Scientist: The target is an HPF/RaiA family ribosome-associated protein from Planctomycetaceae: MNIQIIDRHLGIRQHQRNHIDRCLQFAFDRFSTHVNDIDISLADVNGPKGGEDVQCRIRISLHGTGELIVEGKGSTVEAVVAETADRAALAVSRRIDRLRNVQGTSMSGQ

The starting binder is a nanobody: DVQLVESGGGLVQPGGSLRLSCAASESISSGYAMAWYRQGPGEQRELVAVINSFGFPYYADSVKGRFTISRDNAKNMVYLLMSNLRPEDTAVYYCNRGTLEPWGQGTQVTVSS

This is the structural model for those sequences.
């Protein structure tokens, strides 16, 4: 499972990169046999409207099943990453559950 | 929408302790990272602490070792235990999700001798 952090002109510091890496490892460790790559990109959304414009995009490449993309916005890197990673982990969990159901029994019987 | 109500602020002497509470109107057990922010007079709002739905915490450097964030999903509560308080911790403290949700009124913490 490979993690890549992409800074889109936000100015992420090293301690933030270390935190993001640990957060993503913690969120996806239980799916490591299904997840190939995780790309997280972080950007400052222009416009100083209260300093609440960090955009986070997480792309998860799944073994044999394509990819998932989850997006979030928030006021700080750490808060946005925490919430977006949680939603991404739930999305991965639901995708894996659907695959188990399809492999055992057709959901629609088609 | 989740509604969040902050409480537990007050006046405390330097070196003192307070516990802030955040009550959520809906379940926070899954998919909700929760955060405490603060805003001092004439300052920008800054992140204090975050806790994700799995219990993984983050702390700003200025509060690390002094503050503890926790959550009780059964009660839909998030807490900030503040210890060894200093005058620079004086601020309005806000609880929020890690999204661009509306801010509540917050709870005032004043550290003064």
């Amino acid at each position: 499972m490979n993690i890549q952090i992409i800074d889109r002109h936000l100015g992420i510091r090293q301690h933030q990169r270390n935190h993001i890496d640990r957060c993503l490892q913690f969120a996806f460790d239980r799916f490591s046999t299904h997840v190939n790559d995780i790309d997280i990109s972080l950007a400052d959304v222009n416009g100083p409207k209260g300093g609440e414009d960090v955009q986070c995009r997480i792309r998860i490449s799944l073994h044999g099943t394509g990819e998932l993309i989850v997006e979030g916005k928030g006021s700080t890197v750490e808060a946005v990453v925490a919430e977006t990673a949680d939603r991404a982990a739930l999305a991965v969990s639901r995708r894996i559950d659907r695959l188990r159901n399809v492999q055992g029994t057709s959901m629609s019987g088609q | 929408d989740v509604q969040l109500v902050e409480s537990g602020g007050g006046l405390v002497q330097p070196g003192g302790s307070l516990r802030l509470s955040c009550a959520a109107s809906e379940s926070i057990s899954s998919g909700y990272a929760m955060a405490w922010y603060r805003q001092g007079p004439g300052e920008q709002r800054e992140l204090v602490a975050v806790i994700n739905s799995f219990g993984f915490p983050y702390y700003a450097d200025s509060v690390k070792g002094r503050f503890t964030i926790s959550r009780d999903n059964a009660k839909n509560m998030v807490y900030l235990l503040m210890s060894n308080l200093r005058p620079e911790d004086t601020a309005v403290y806000y609880c929020n999700r890690g999204t661009l949700e509306p801010w509540g009124q917050g709870t005032q913490v004043t550290v003064s001798s």

How does it sit?

Colleague: Mostly across two target helices. Numbering each chain sequentially, its CDR2 reaches the target's His19, Arg22, Cys23, Phe26, Glu78, Ala79 and Asp86. CDR1 meets target Ala82 and Glu83, while CDR3 and the framework extend to the target's Lys73 through Thr76. All structures and outcomes here are computed, not measured.

Scientist: The first round puts glutamate in place of the binder's Gly31 and tyrosine in place of Asn52. What do they replace?

Colleague: Gly31 grazes the target's Glu83, Asp86 and Arg87, and Asn52 rests against Asp86. The pair is predicted to impair binding greatly, leaving no reliable pose. Charge repulsion or crowding could be responsible.

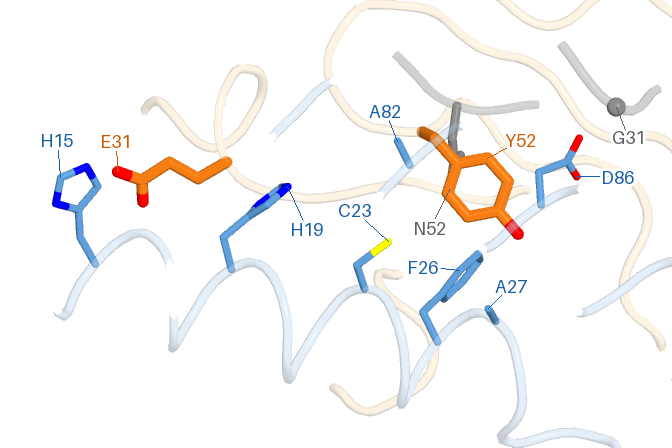
Glu31 and Tyr52 near target Phe26, Ala82 and Asp86, with old side chains gray, new ones orange and target residues blue. These views use one predicted model apiece and draw its polar contacts as dashes; some don't hold up in repeat predictions, and the text doesn't count them.

Scientist: What about glycine in place of Ser30?

Colleague: The serine only brushes target Leu90. The variant is inferior by the score, and its placement is uncertain. So faint a contact doesn't explain the loss.

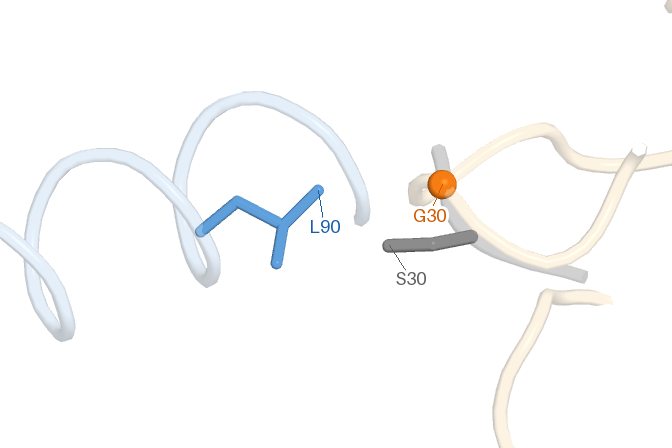
Gly30 with target Leu90.

Scientist: Methionine in place of Gly98, in CDR3?

Colleague: Gly98 lies lightly against target Lys73, Gly74, Ala79, Val80 and Glu83. Methionine underperforms in silico, without a dependable pose. Space there may be limited.

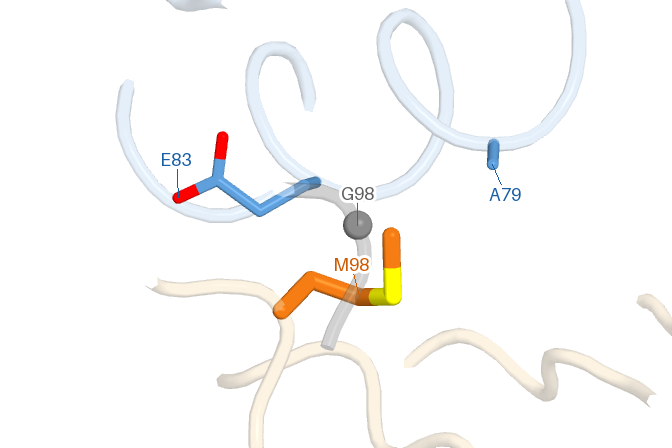
Met98 with target Ala79 and Glu83.

Scientist: And isoleucine in place of Arg97?

Colleague: That arginine has no consistent target contact. Still, the calculation disfavors the change and cannot place the binder confidently. Perhaps positive charge suits this acidic surface.

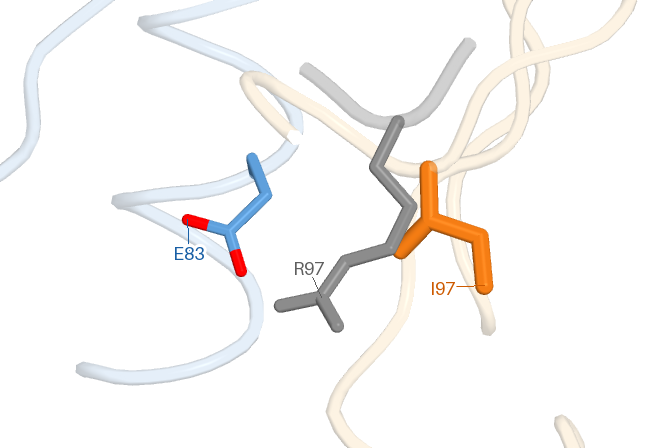
Ile97 with target Glu83.

Scientist: Tyrosine in place of Ala33?

Colleague: Ala33 nestles against target Ala82 and Glu83. Tyrosine makes a far poorer predicted binder, with no settled pose. A ring probably cannot fit where a methyl meets the helix.

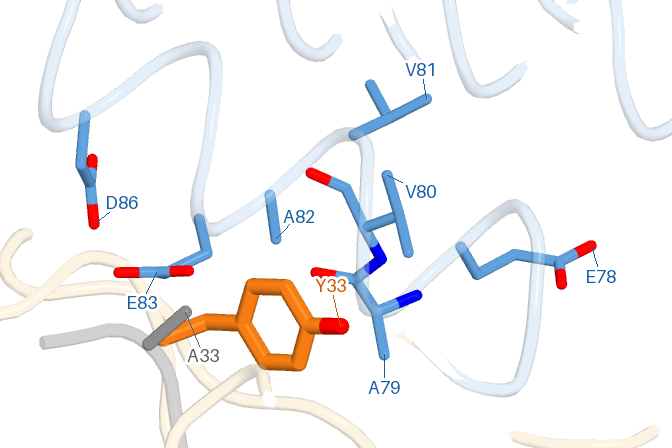
Tyr33 overlaid on the earlier pose, near target Ala79, Ala82 and Glu83.

Scientist: Tryptophan in place of Gly98?

Colleague: It replaces the glycine skimming target Ala79 and its neighbors, and is strongly disfavored by the calculation. No convincing pose emerges, again suggesting crowding.

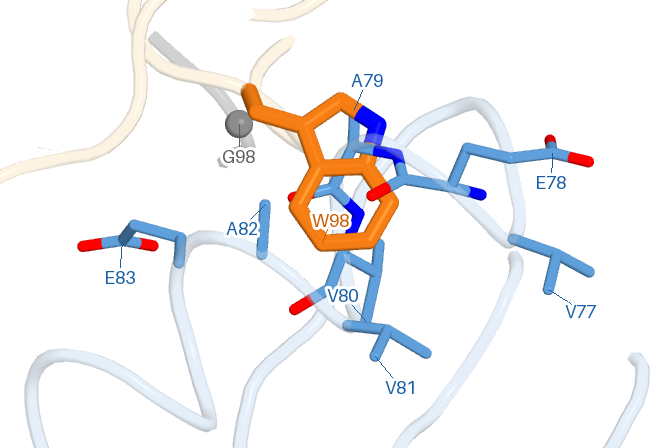
Trp98 overlaid on the earlier pose, near target Ala79, Val80 and Glu83.

Scientist: Lysine in place of Tyr58?

Colleague: The tyrosine leans on target His19 and Glu78. Lysine is far inferior by the score, with the pose unresolved. A possible charge pairing apparently cannot replace the broad ring.

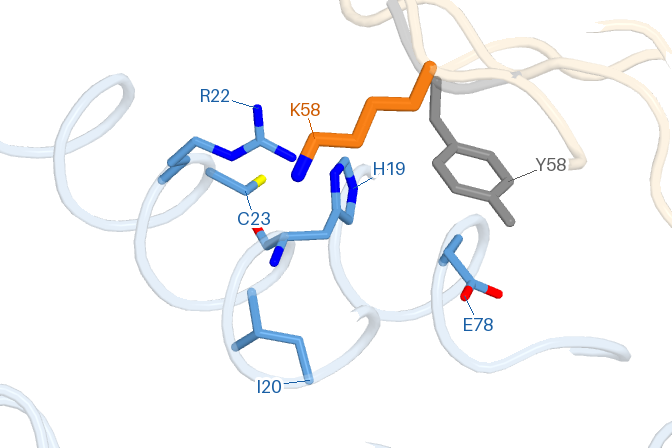
Lys58 overlaid on the earlier pose, near target His19, Arg22 and Glu78.

Scientist: Arginine in place of Ser53?

Colleague: Ser53 hydrogen-bonds to target Asp86 through both backbone and side chain. Arginine underperforms badly in silico and yields no trustworthy pose. The short hydroxyl probably offers a geometry that a long cation cannot.

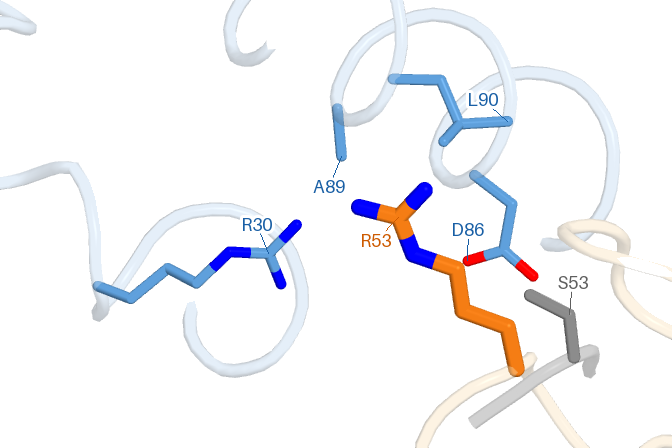
Arg53 with target Arg30, Asp86 and Leu90.

Scientist: Aspartate in place of Gly98?

Colleague: That glycine's light contacts include target Glu83. The change is predicted to impair binding severely, and the placement becomes doubtful. The two acids may repel.

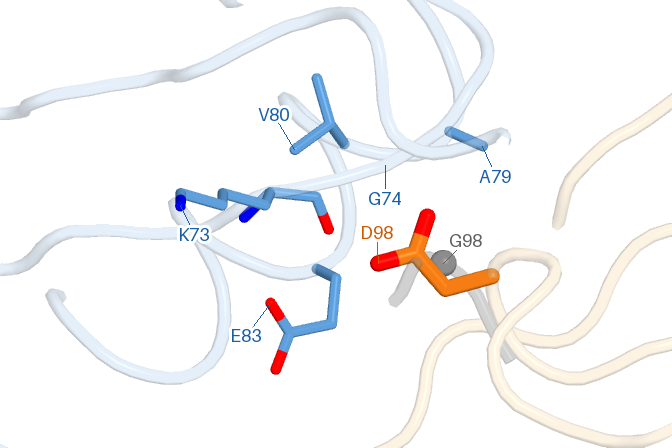
Asp98 with target Lys73, Ala79 and Glu83.

Scientist: Leucine in place of Gly98?

Colleague: From the same glancing contacts around target Ala79, we get a poorer predicted binder with no firm pose. Like methionine, leucine may be too large.

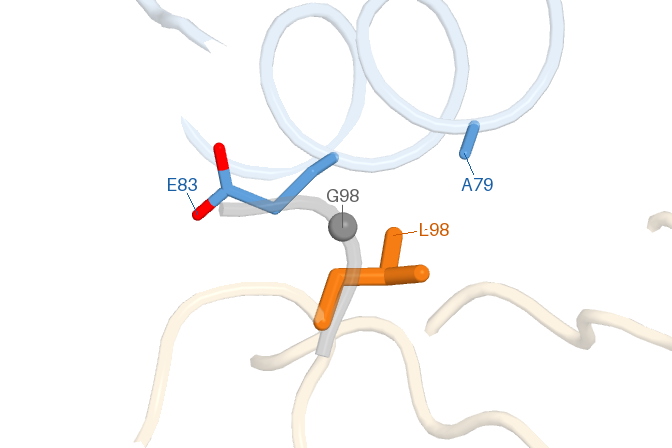
Leu98 with target Ala79 and Glu83.

Scientist: How does glycine in place of Ser30 fare with threonine in place of Asn52?

Colleague: Ser30 grazes target Leu90, and Asn52 lies against Asp86. The combination is superior by the score and becomes the template. Gly30 still brushes Leu90, while Thr52 meets target Ala82, as does binder Val50. The binder's Ala33 backbone now bonds to Asp86, and its Phe54 reaches target Ala27. Since Gly30 alone loses ground, threonine's compact fit plausibly helps, though it is never tested alone.

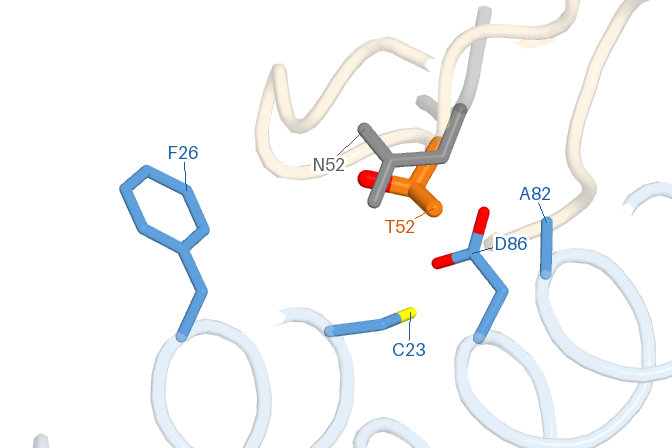
Thr52 with target Phe26, Ala82 and Asp86.

Scientist: In this round, alanine in place of Gly98?

Colleague: In this template the glycine just skims target Ala79. Alanine is predicted to improve binding and is carried forward. Its methyl sits against Ala79, and binder Arg97 gains a salt bridge to target Glu83. Binder Phe54 trades target Ala27 for Ala89, and binder Val50 leaves Ala82. A methyl seems to fill a small gap, although the larger residues were tried on the earlier template.

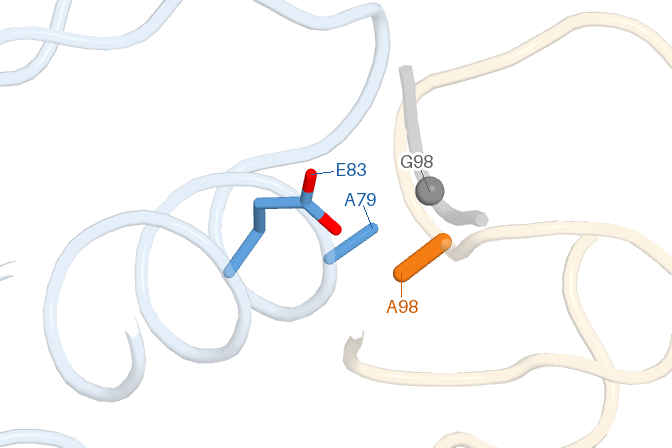
Ala98 with target Ala79 and Glu83.

Scientist: Phenylalanine in place of Tyr58, with glycine in place of Ala98?

Colleague: Tyr58 contacts target His19 and Glu78, and Ala98 contacts Ala79. The pair underperforms in silico. Phe58 adds target Cys23 and Ala82, but Gly98 only grazes Glu83, and the binder's Arg97 salt bridge disappears. Undoing the alanine may explain this, so phenylalanine's own effect is unclear.

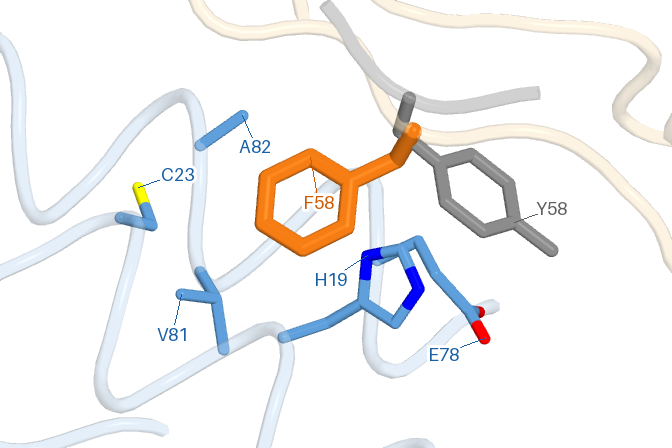
Phe58 with target His19, Cys23, Glu78 and Ala82.

Scientist: Glutamine in place of Phe56, and isoleucine in place of Pro57?

Colleague: Phe56 spans target His19, Arg22, Cys23 and Phe26, while Pro57 brushes His19. The calculation heavily disfavors this pair. Gln56 keeps only Cys23 and Phe26, Ile57 makes no lasting contact, and binder Phe54 loses target Phe26 and Asp86. Losing either the aromatic cover or proline's rigidity could loosen CDR2.

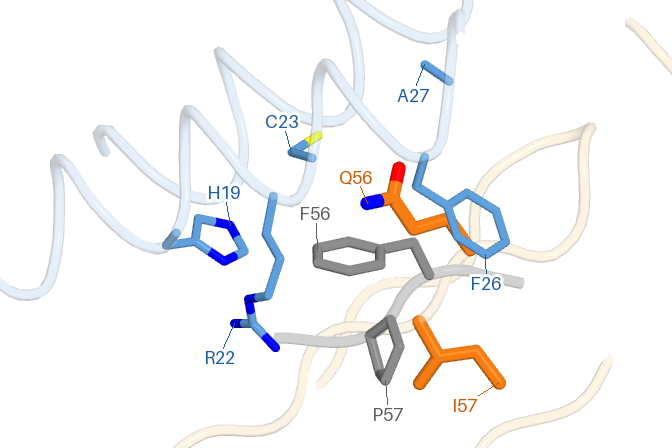
Gln56 and Ile57 with target His19, Arg22, Cys23 and Phe26.

Scientist: Lysine in place of Tyr32?

Colleague: Tyr32 lightly touches target Glu83 and Asp86. Lysine gives a better predicted binder, which becomes the template. Its own contacts stay faint, but the binder's Gly31 backbone gains a hydrogen bond to Asp86, and its Phe54 shifts from target Ala89 to Ala27. Positive charge likely complements the two acids, even without a salt bridge.

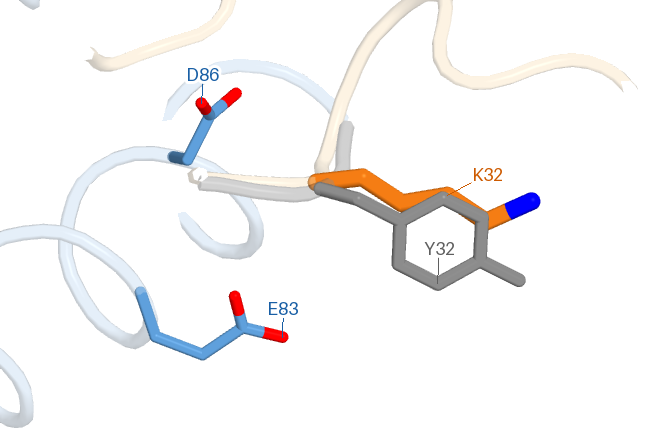
Lys32 with target Glu83 and Asp86.

Scientist: Leucine in place of both Ser53 and Phe56?

Colleague: Ser53 bonds to target Asp86, and Phe56 covers His19, Arg22, Cys23 and Phe26. The result is much inferior by the score. Leu53 keeps the backbone bond and reaches target Leu90, but lacks the hydroxyl, while Leu56 loses His19. Binder Thr99 gains a bond to target Glu83, yet binder Gly31 and Ala33 lose theirs to Asp86. Either change might unsettle that network.

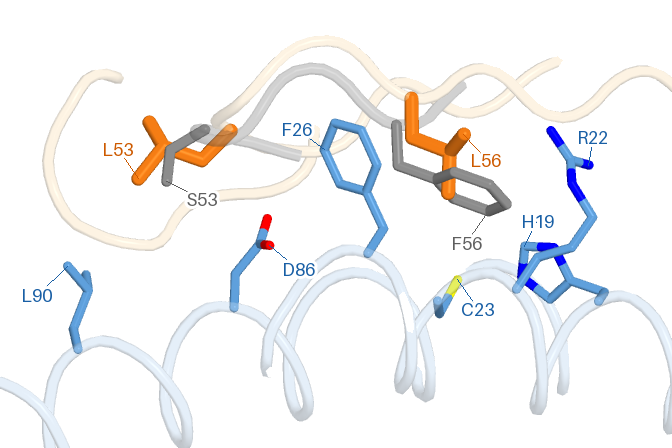
Leu53 and Leu56 with target His19, Phe26, Asp86 and Leu90.

Scientist: Tyrosine in place of Lys32, with leucine in place of Phe54?

Colleague: Lys32 skims target Glu83 and Asp86, and Phe54 rests on Phe26, Ala27 and Asp86. Together the changes are predicted to impair binding. Tyr32 grazes only Asp86, and Leu54 retains only Phe26. Backbone bonds from binder Gly31 to Asp86 and binder Ala33 to Glu83 vanish. Lost charge and reduced coverage could both contribute.

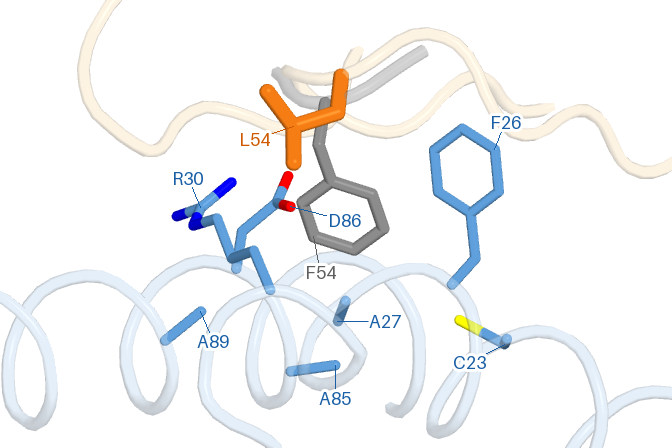
Leu54 with target Phe26, Ala27 and Asp86.

Scientist: Leucine in place of Tyr58?

Colleague: The ring still lies against target His19 and Glu78, and replacing it gives a poorer predicted binder. Leucine keeps both contacts and binder Val50 gains target Ala82, but binder Phe56 loses His19. Tyrosine may help position that neighboring ring.

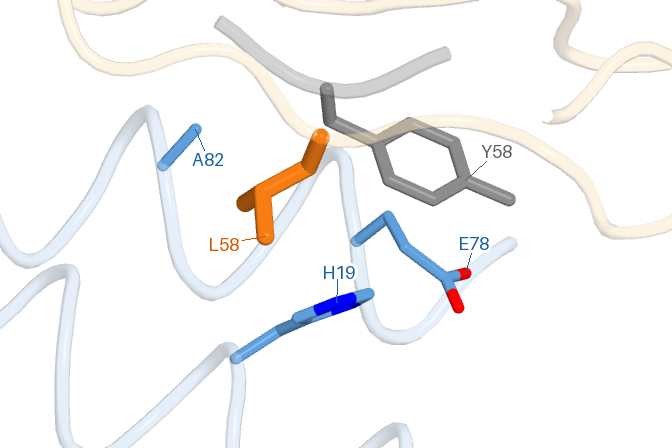
Leu58 with target His19, Glu78 and Ala82.

Scientist: Which design comes out best overall?

Colleague: The template carrying Gly30, Lys32, Thr52 and Ala98. It far outperforms the start in silico, with a confidently predicted interface: DVQLVESGGGLVQPGGSLRLSCAASESISGGKAMAWYRQGPGEQRELVAVITSFGFPYYADSVKGRFTISRDNAKNMVYLLMSNLRPEDTAVYYCNRATLEPWGQGTQVTVSS

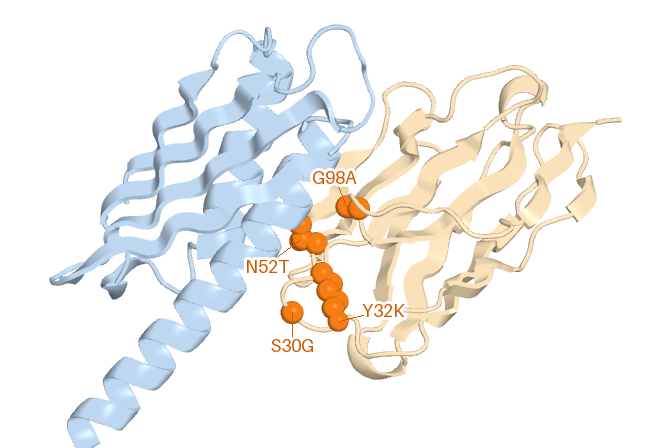
The final complex, with the target pale blue, the binder pale orange and changed side chains as orange spheres.

Scientist: So what does this target want from a binder?

Colleague: The predictions favor aromatic rings at binder positions 54, 56 and 58, covering the target helix from His19 to Ala27 and reaching Glu78, though only position 58 is tested alone. They favor compact residues against target Ala79 and Ala82, namely the binder's Ala33, Thr52 and Ala98, with Val50 and Thr99 adding contact.

Target Glu83 and Asp86 are best met by hydrogen bonds from the binder's Ser53 and the backbone of Gly31 and Ala33, with positive charge from Lys32 and Arg97. The predictions argue against bulk at binder positions 33 and 98, an acid at 98, stripping the charge from 97, and giving up Ser53 or Tyr58, even for a positive residue.